# Side-chain replacements in a minibinder against a MOSC domain-containing protein

The target is a MOSC domain-containing protein from Pseudomonadota.

Target sequence: MSGRLGGIARHDRPRGAVETLDHVSVSRELGVRGDLRGAIRPGKSGRRQVSLIEAESWQAALAALQLSADQWLPWHVRRANLLVEGIRLPREAGKVIAIGSTLRIETTCECDPCSRMDEILPGLKLALMLDWRGGVLGRVLTDGEIAIGDEVRIEE

Starting binder sequence: NRPGANDTPAQAAERRSLERQMEFYNLKLTKHPKYASYLARFQRIQKYGAYLKYARAFVAELENAVKASQ

Predicted structure:
Amino acid sequence: MSGRLGGIARHDRPRGAVETLDHVSVSRELGVRGDLRGAIRPGKSGRRQVSLIEAESWQAALAALQLSADQWLPWHVRRANLLVEGIRLPREAGKVIAIGSTLRIETTCECDPCSRMDEILPGLKLALMLDWRGGVLGRVLTDGEIAIGDEVRIEE
Amino acid sequence: NRPGANDTPAQAAERRSLERQMEFYNLKLTKHPKYASYLARFQRIQKYGAYLKYARAFVAELENAVKASQ
């Protein structure tokens, strides 16, 4: 079973505006190019280097809040790097997510929603807690160039 | 042992139902004075699990708080 890359986003400052992209370079050294958390700081493992969220998880969170269509929030409000569609990401560390021909990302842990989610919309933090709806963190194993529409799959 | 590690299928189903109920009632309490505490307890249950007896009691507490706020 495979999915699709549905979105790419980065933030170059701690509270800076999100930039959405149609394509990007992703590397072991820099993560999603231009992203604040992409470069691994000296002495750090890169546990939070890349964040991925399922489109279905974002939709389930919004459904739990009972938002109408005109109250809809785009996925990059979560401030994740990569939106995946039509695939369930591993809820455990040490699994490999493959995107496009060469990019490989090793899962590290759940991307816990923070209290800033409730500053955006009351209840959003809680709505992102079930079933890792807030996303999956990982580090880059193998560099790649990715674009919206690329195949996403889980490797053994 | 982590709570839930040895669940029967029935116990696992109840655990999932209780978690959905916790979400449902908590989302009605976002303006409640204790919401930060309820949220923190829900977060701990998601991270570490809870014995079913504790999960049932928490759902009951949340439900009562919702009723008291109406």
């Amino acid at each position: 079973m495979s999915g699709r890359l549905g979105g790419i986003a980065r933030h170059d400052r701690p509270r800076g505006a999100v930039e959405t992209l149609d394509h990007v370079s992703v590397s072991r050294e820099l993560g999603v190019r231009g992203d604040l958390r992409g470069a691994i700081r000296p002495g750090k493992s890169g546990r939070r280097q890349v964040s991925l969220i399922e489109a279905e998880s974002w939709q389930a969170a919004l459904a739990a809040l009972q938002l109408s269509a005109d109250q809809w929030l785009p996925w990059h409000v979560r401030r994740a790097n990569l939106l995946v569609e039509g695939i369930r990401l591993p809820r455990e560390a040490g699994k490999v997510i493959a995107i496009g021909s060469t990019l490989r990302i090793e899962t590290t842990c759940e991307c816990d929603p923070c209290s800033r989610m409730d500053e955006i919309l009351p209840g959003l933090k809680l709505a992102l807690m079930l079933d890792w709806r807030g996303g999956v963190l990982g580090r880059v194993l193998t560099d790649g160039e990715i674009a919206i529409g690329d195949e996403v799959r889980i490797e053994e | 042992n982590r709570p839930g590690a040895n669940d029967t299928p029935a116990q696992a189903a109840e655990r999932r139902s209780l978690e959905r109920q916790m979400e449902f009632y908590n989302l009605k309490l976002t303006k409640h004075p204790k919401y930060a505490s309820y949220l923190a307890r829900f977060q701990r249950i998601q991270k570490y699990g809870a014995y079913l007896k504790y999960a049932r009691a928490f759902v009951a507490e949340l439900e009562n708080a919702v009723k008291a706020s109406q």

All structures and effects described here come from computation, and none has been measured in an experiment.

## The two helices facing target L126, M129 and L130

The first mutant is E23→K/L39→V. In the starting binder, E23 on helix 1 lies against target L126 and L130 and forms a salt bridge with R133, while L39 on helix 2 touches target L126 and M129. The pair is predicted to be deleterious. No reliable bound arrangement emerges. Lysine could repel the target's arginine and valine could leave a gap, but the two effects cannot be separated.

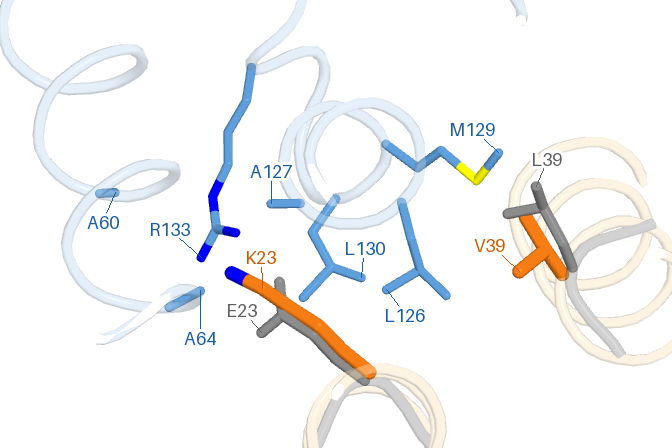
E23→K/L39→V overlaid on the starting pose near target L126, M129, L130 and R133, with old side chains gray, new ones orange and target residues blue. These views use one predicted model apiece and draw its polar contacts as dashes; the text counts only contacts that most of the models share.

E23→L/Q43→Y changes the same salt-bridging glutamate along with binder Q43, which rests on target M129. This mutant is predicted to bind worse than the start, and its placement is uncertain. Leucine cannot pair with target R133, which may matter, though the bulky tyrosine could also be responsible.

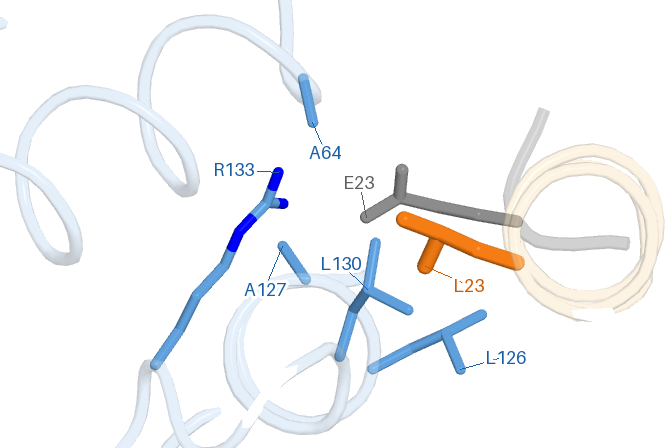
E23→L beside target L126, L130 and R133.

In E19→M/Q43→E, the replacements fall on E19, which only grazes target L130, and again on Q43 over target M129. The predicted effect is positive, and this mutant becomes the current lead. M19 settles against target L130, while E43 keeps the M129 contact and adds a salt bridge to target K125. Either the nonpolar packing or the charge pair could account for the gain.

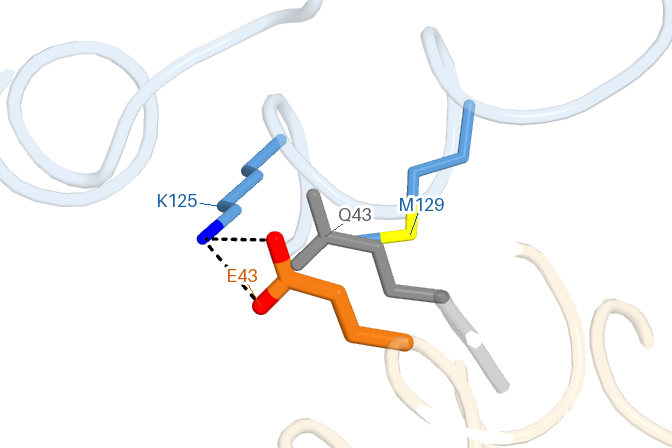
Q43→E with target K125 and M129.

L39→I/Q46→H alters the leucine on target L126 and M129 and a glutamine that lightly brushes target E110, M129 and L130. The combination is predicted to be neutral and is not carried forward. I39 keeps only the L126 contact, while H46 hydrogen-bonds to the backbone of target M129 and leans on L130. A loss and a gain may cancel, or both may be unimportant.

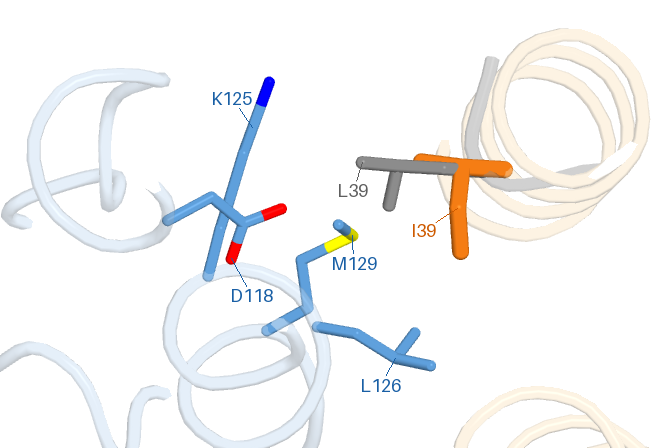
L39→I among target D118, K125, L126 and M129.

E23→D/L39→R shortens the acid that pairs with target R133 and puts a charge where leucine meets target L126 and M129. By the score it is far inferior to the current lead, and it yields no dependable complex. Aspartate may not reach its partner, and arginine probably suits the nonpolar patch poorly.

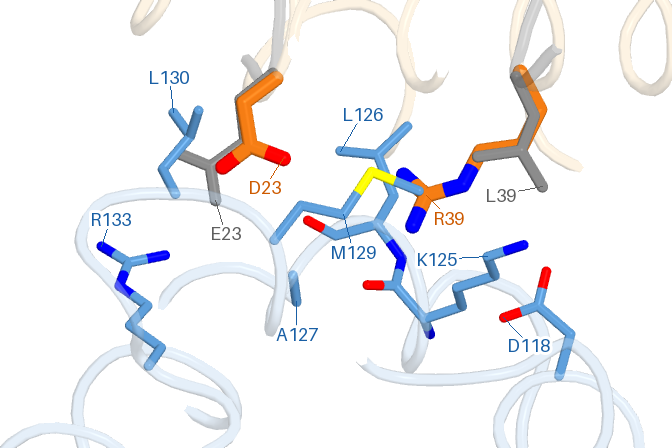
E23→D/L39→R superimposed on the lead's pose, with target K125, L126, M129, L130 and R133.

## Helix 3 and the helix 1 contact surface

Y54→D replaces a helix 3 tyrosine that has no persistent contact with the target. It is predicted to be beneficial and joins M19 and E43 in the current lead. D54 makes no lasting contact either, so the interface contacts do not explain the gain.

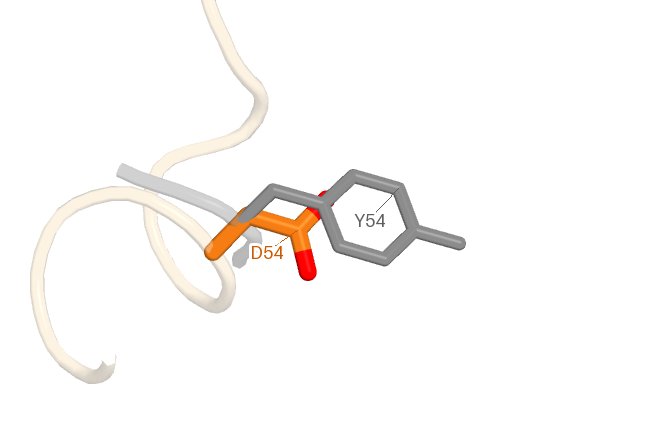
Y54→D, with no target residue near enough to be drawn.

L27→V shortens a helix 1 side chain that, in the current lead, sits against target A64, G123 and L126. The predicted effect is strongly negative. V27 touches target L65 and L126 but not A64 or G123. Binder E23 and Y35 also lose their packing on target L126, although M19 gains contact with L130. Leucine's reach probably helps seat its neighbors, and valine is also less favorable in a helix.

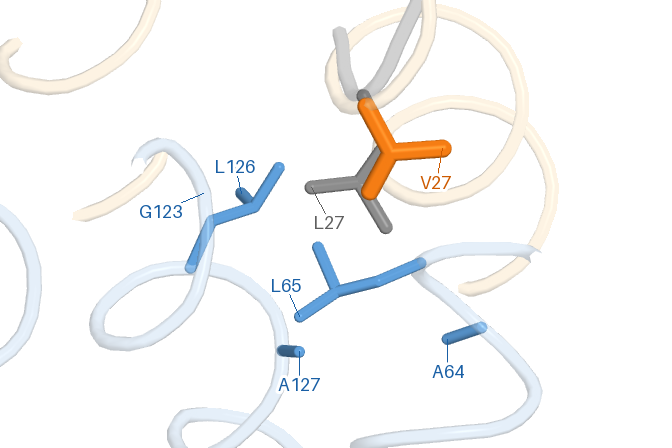
L27→V near target A64, L65, G123 and L126.

## The polar rim around target M129 and R133

R20→K/E43→G changes an arginine lying close to the like-charged target R133, and removes the side chain that bridges to target K125 and covers M129. The mutant is superior by the score, so both replacements enter the current lead. K20 has no stable target contact, and G43 hardly reaches M129. Elsewhere, binder M19 and Q46 gain packing on target L130 and M129 respectively, and binder K47 adds a salt bridge to target E110. Reduced repulsion or a small shift in seating may be the cause, though neither replacement is tested alone. The bridge to K125 appears dispensable.

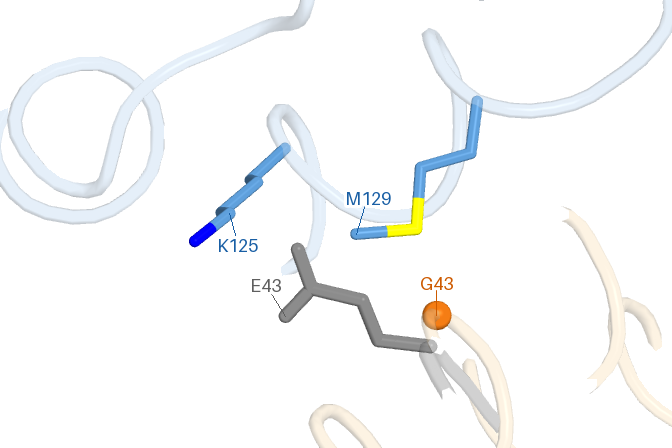
E43→G next to target K125 and M129.

Q46→E turns an amide into an acid at a position that now lies on target M129 and hydrogen-bonds to its backbone. This single replacement is predicted to be very harmful, and the binder can no longer be placed with confidence. Glutamine can donate a hydrogen bond to a backbone carbonyl, as can the histidine tried earlier, whereas glutamate cannot. Its charge may also be unwelcome near target E110.

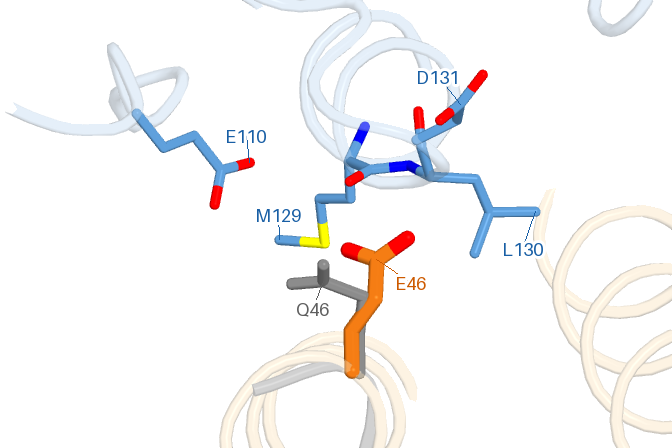
Q46→E overlaid on the lead's pose, with target E110, M129, L130 and D131.

## The nonpolar center and its flanking salt bridges

Y35→M/L39→V changes two helix 2 residues that touch target L126, with L39 also reaching M129. The mutant is predicted to bind much worse than the current lead. It has no well-defined position on the target, so the reason is conjectural, but losing a ring and shortening a leucine could leave L126 poorly covered.

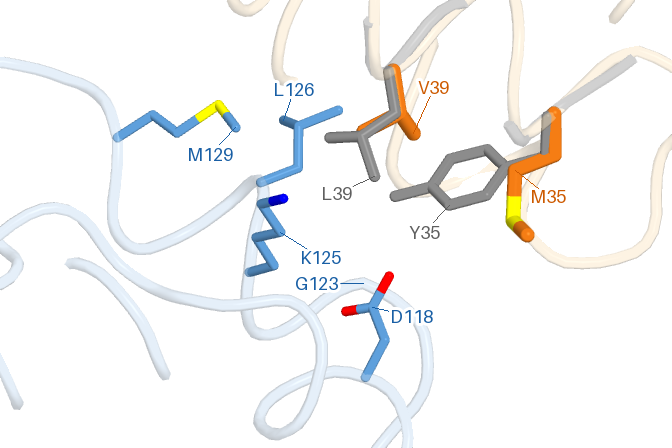
Y35→M/L39→V placed on the lead's pose near target G123, L126 and M129.

E23→A/T30→S trims both the glutamate that contacts target L126, L130 and R133 and a loop threonine that rests on target P122. Together they are predicted to be strongly deleterious, with no trustworthy bound structure. Alanine cannot form the salt bridge and offers little surface, which is a plausible cause, although threonine's lost methyl group may contribute.

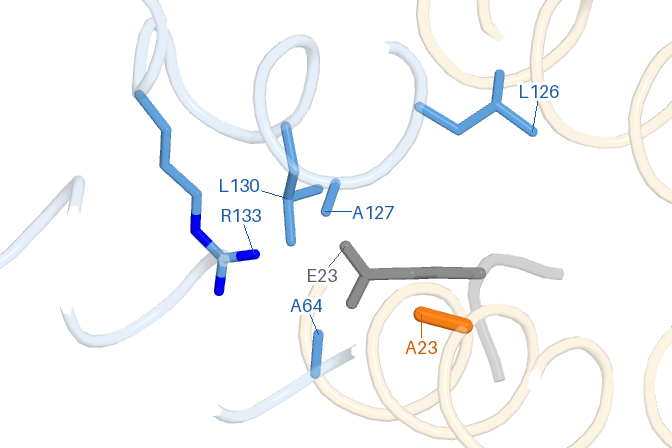
E23→A facing target L126, L130 and R133.

E23→A/Q46→E removes the partner of target R133 and alters the residue bonded to the backbone of target M129. The result is far inferior by the score, and the binding arrangement is unresolved. Because Q46→E causes a large drop by itself, this pair says little about alanine at position 23.

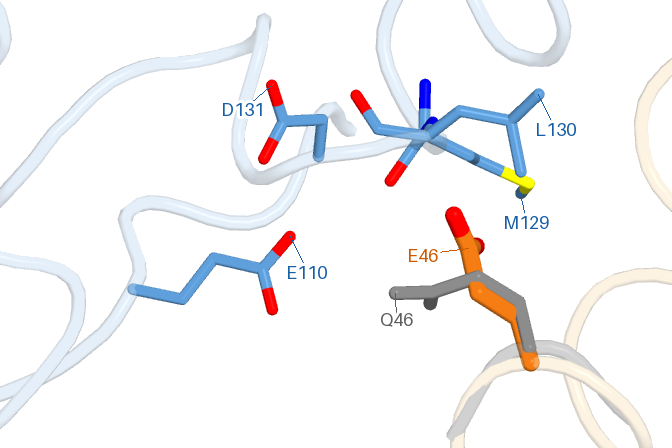
Q46→E in the double mutant, overlaid on the lead's pose beside target E110, M129 and L130.

G43→N/K47→L adds a side chain where glycine skims target M129 and replaces the lysine that bridges to target E110 and D112. The predicted effect is large and negative, and no convincing complex forms in the model. Leucine cannot pair with those acids, which seems the simplest explanation, but a cost from asparagine is not excluded.

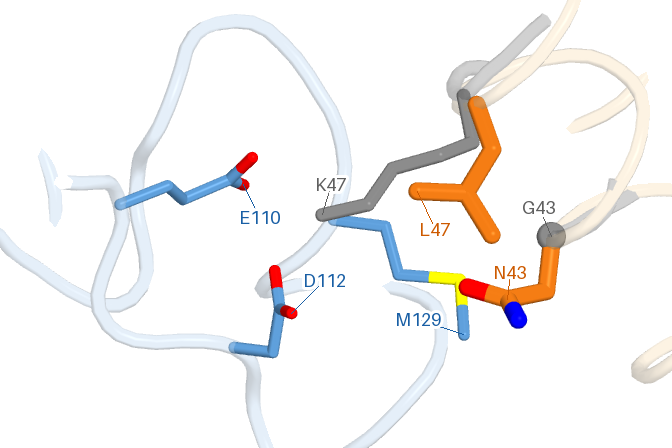
G43→N/K47→L superimposed on the lead's pose, with target E110, D112 and M129.

## The side chains surrounding target L126 and L130

M19→F/L39→N puts a ring in place of the methionine on target L130 and an amide in place of the leucine on target L126 and M129. The pair is predicted to be highly harmful. F19 makes only glancing contact with L130, N39 merely brushes target D118, K125, L126 and M129, and binder Q46 loses its hydrogen bond to the M129 backbone. Asparagine is probably too polar for this patch, and the rigid ring may fit less readily than methionine.

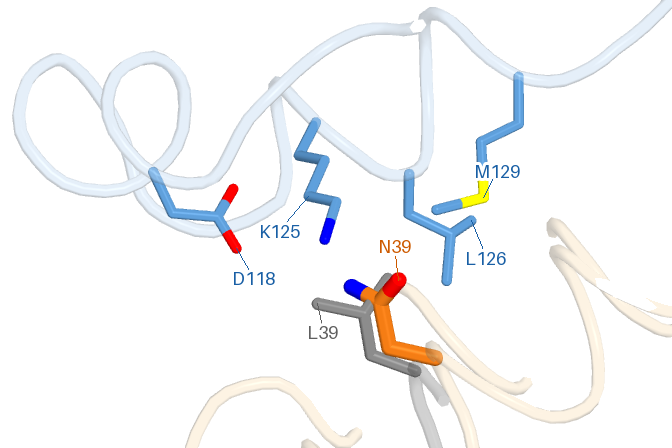
L39→N among target D118, K125, L126 and M129.

Y35→I exchanges the tyrosine lying on target L126 for a smaller, branched side chain. Binding is predicted to be much worse, and the model offers no reliable contacts to inspect. Since isoleucine is nonpolar, hydrophobicity alone seems insufficient here. A need for tyrosine's size or shape would also fit the earlier mutant containing Y35→M.

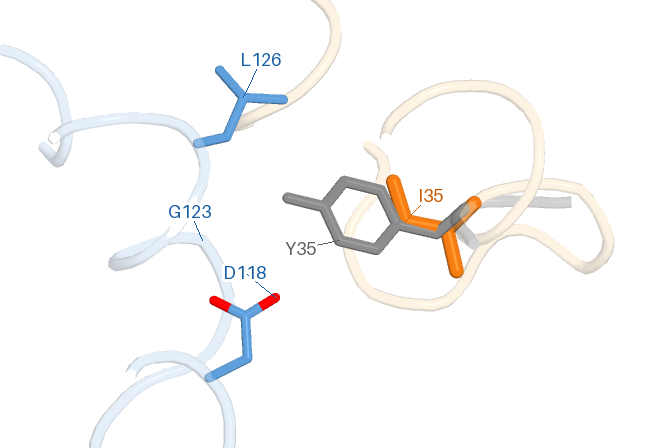
Y35→I placed on the lead's pose near target D118, G123 and L126.

L27→K introduces a charge where leucine nestles against target A64, L65, G123 and L126. It is predicted to be severely deleterious, and the current lead stands. The binder finds no clear seat, probably because this largely nonpolar site offers little to compensate for burying a charge. Together with L27→V, this suggests that both shape and nonpolar character matter.

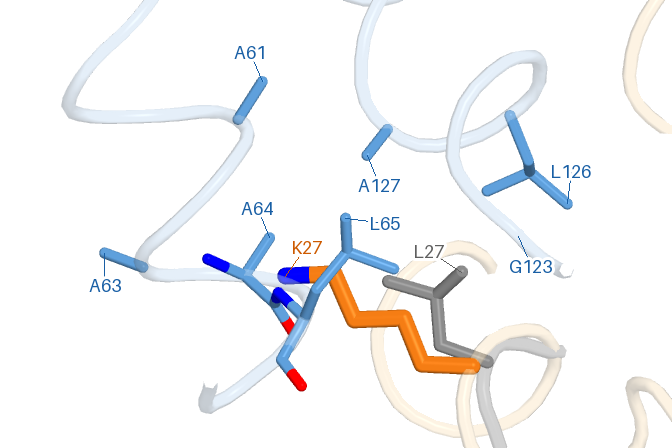
L27→K overlaid on the lead's pose, with target A64, L65, G123 and L126.

## The whole interface

The best design of the series carries E19→M/R20→K/Q43→G/Y54→D. It is far superior to the start by the score, and its interface is predicted with confidence.

Final binder sequence: NRPGANDTPAQAAERRSLMKQMEFYNLKLTKHPKYASYLARFGRIQKYGAYLKDARAFVAELENAVKASQ

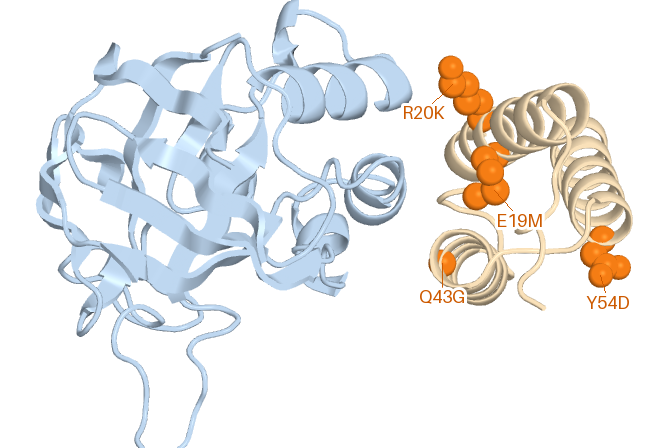
The final complex, with the target pale blue, the binder pale orange and side chains that differ from the start as orange spheres.

The predictions favor a binder that covers target L126, M129 and L130 with well-fitted, largely nonpolar side chains. Single replacements give the clearest support to leucine at binder position 27 and tyrosine at 35. Position 39 appears to suit leucine, with isoleucine tolerated alongside H46, and methionine at 19 extends the coverage of target L130. Binder N26 and F42, never varied, also lie on this patch, while T30 touches target P122.

Around that center, the predictions favor a hydrogen-bond donor such as glutamine at 46 for the target M129 backbone, glutamate at 23 for target R133, and lysine at 47 for target E110 and D112. The evidence for positions 19, 23, 39 and 47 comes only from paired replacements. K20 and G43 are favored as a pair and D54 on its own, although all three make little or no contact.

The changes to avoid, by these predictions, are shorter or charged side chains at 27, loss of the ring at 35 and an acid at 46, and probably also small or polar residues at 39 and disruption of the salt bridges from 23 and 47.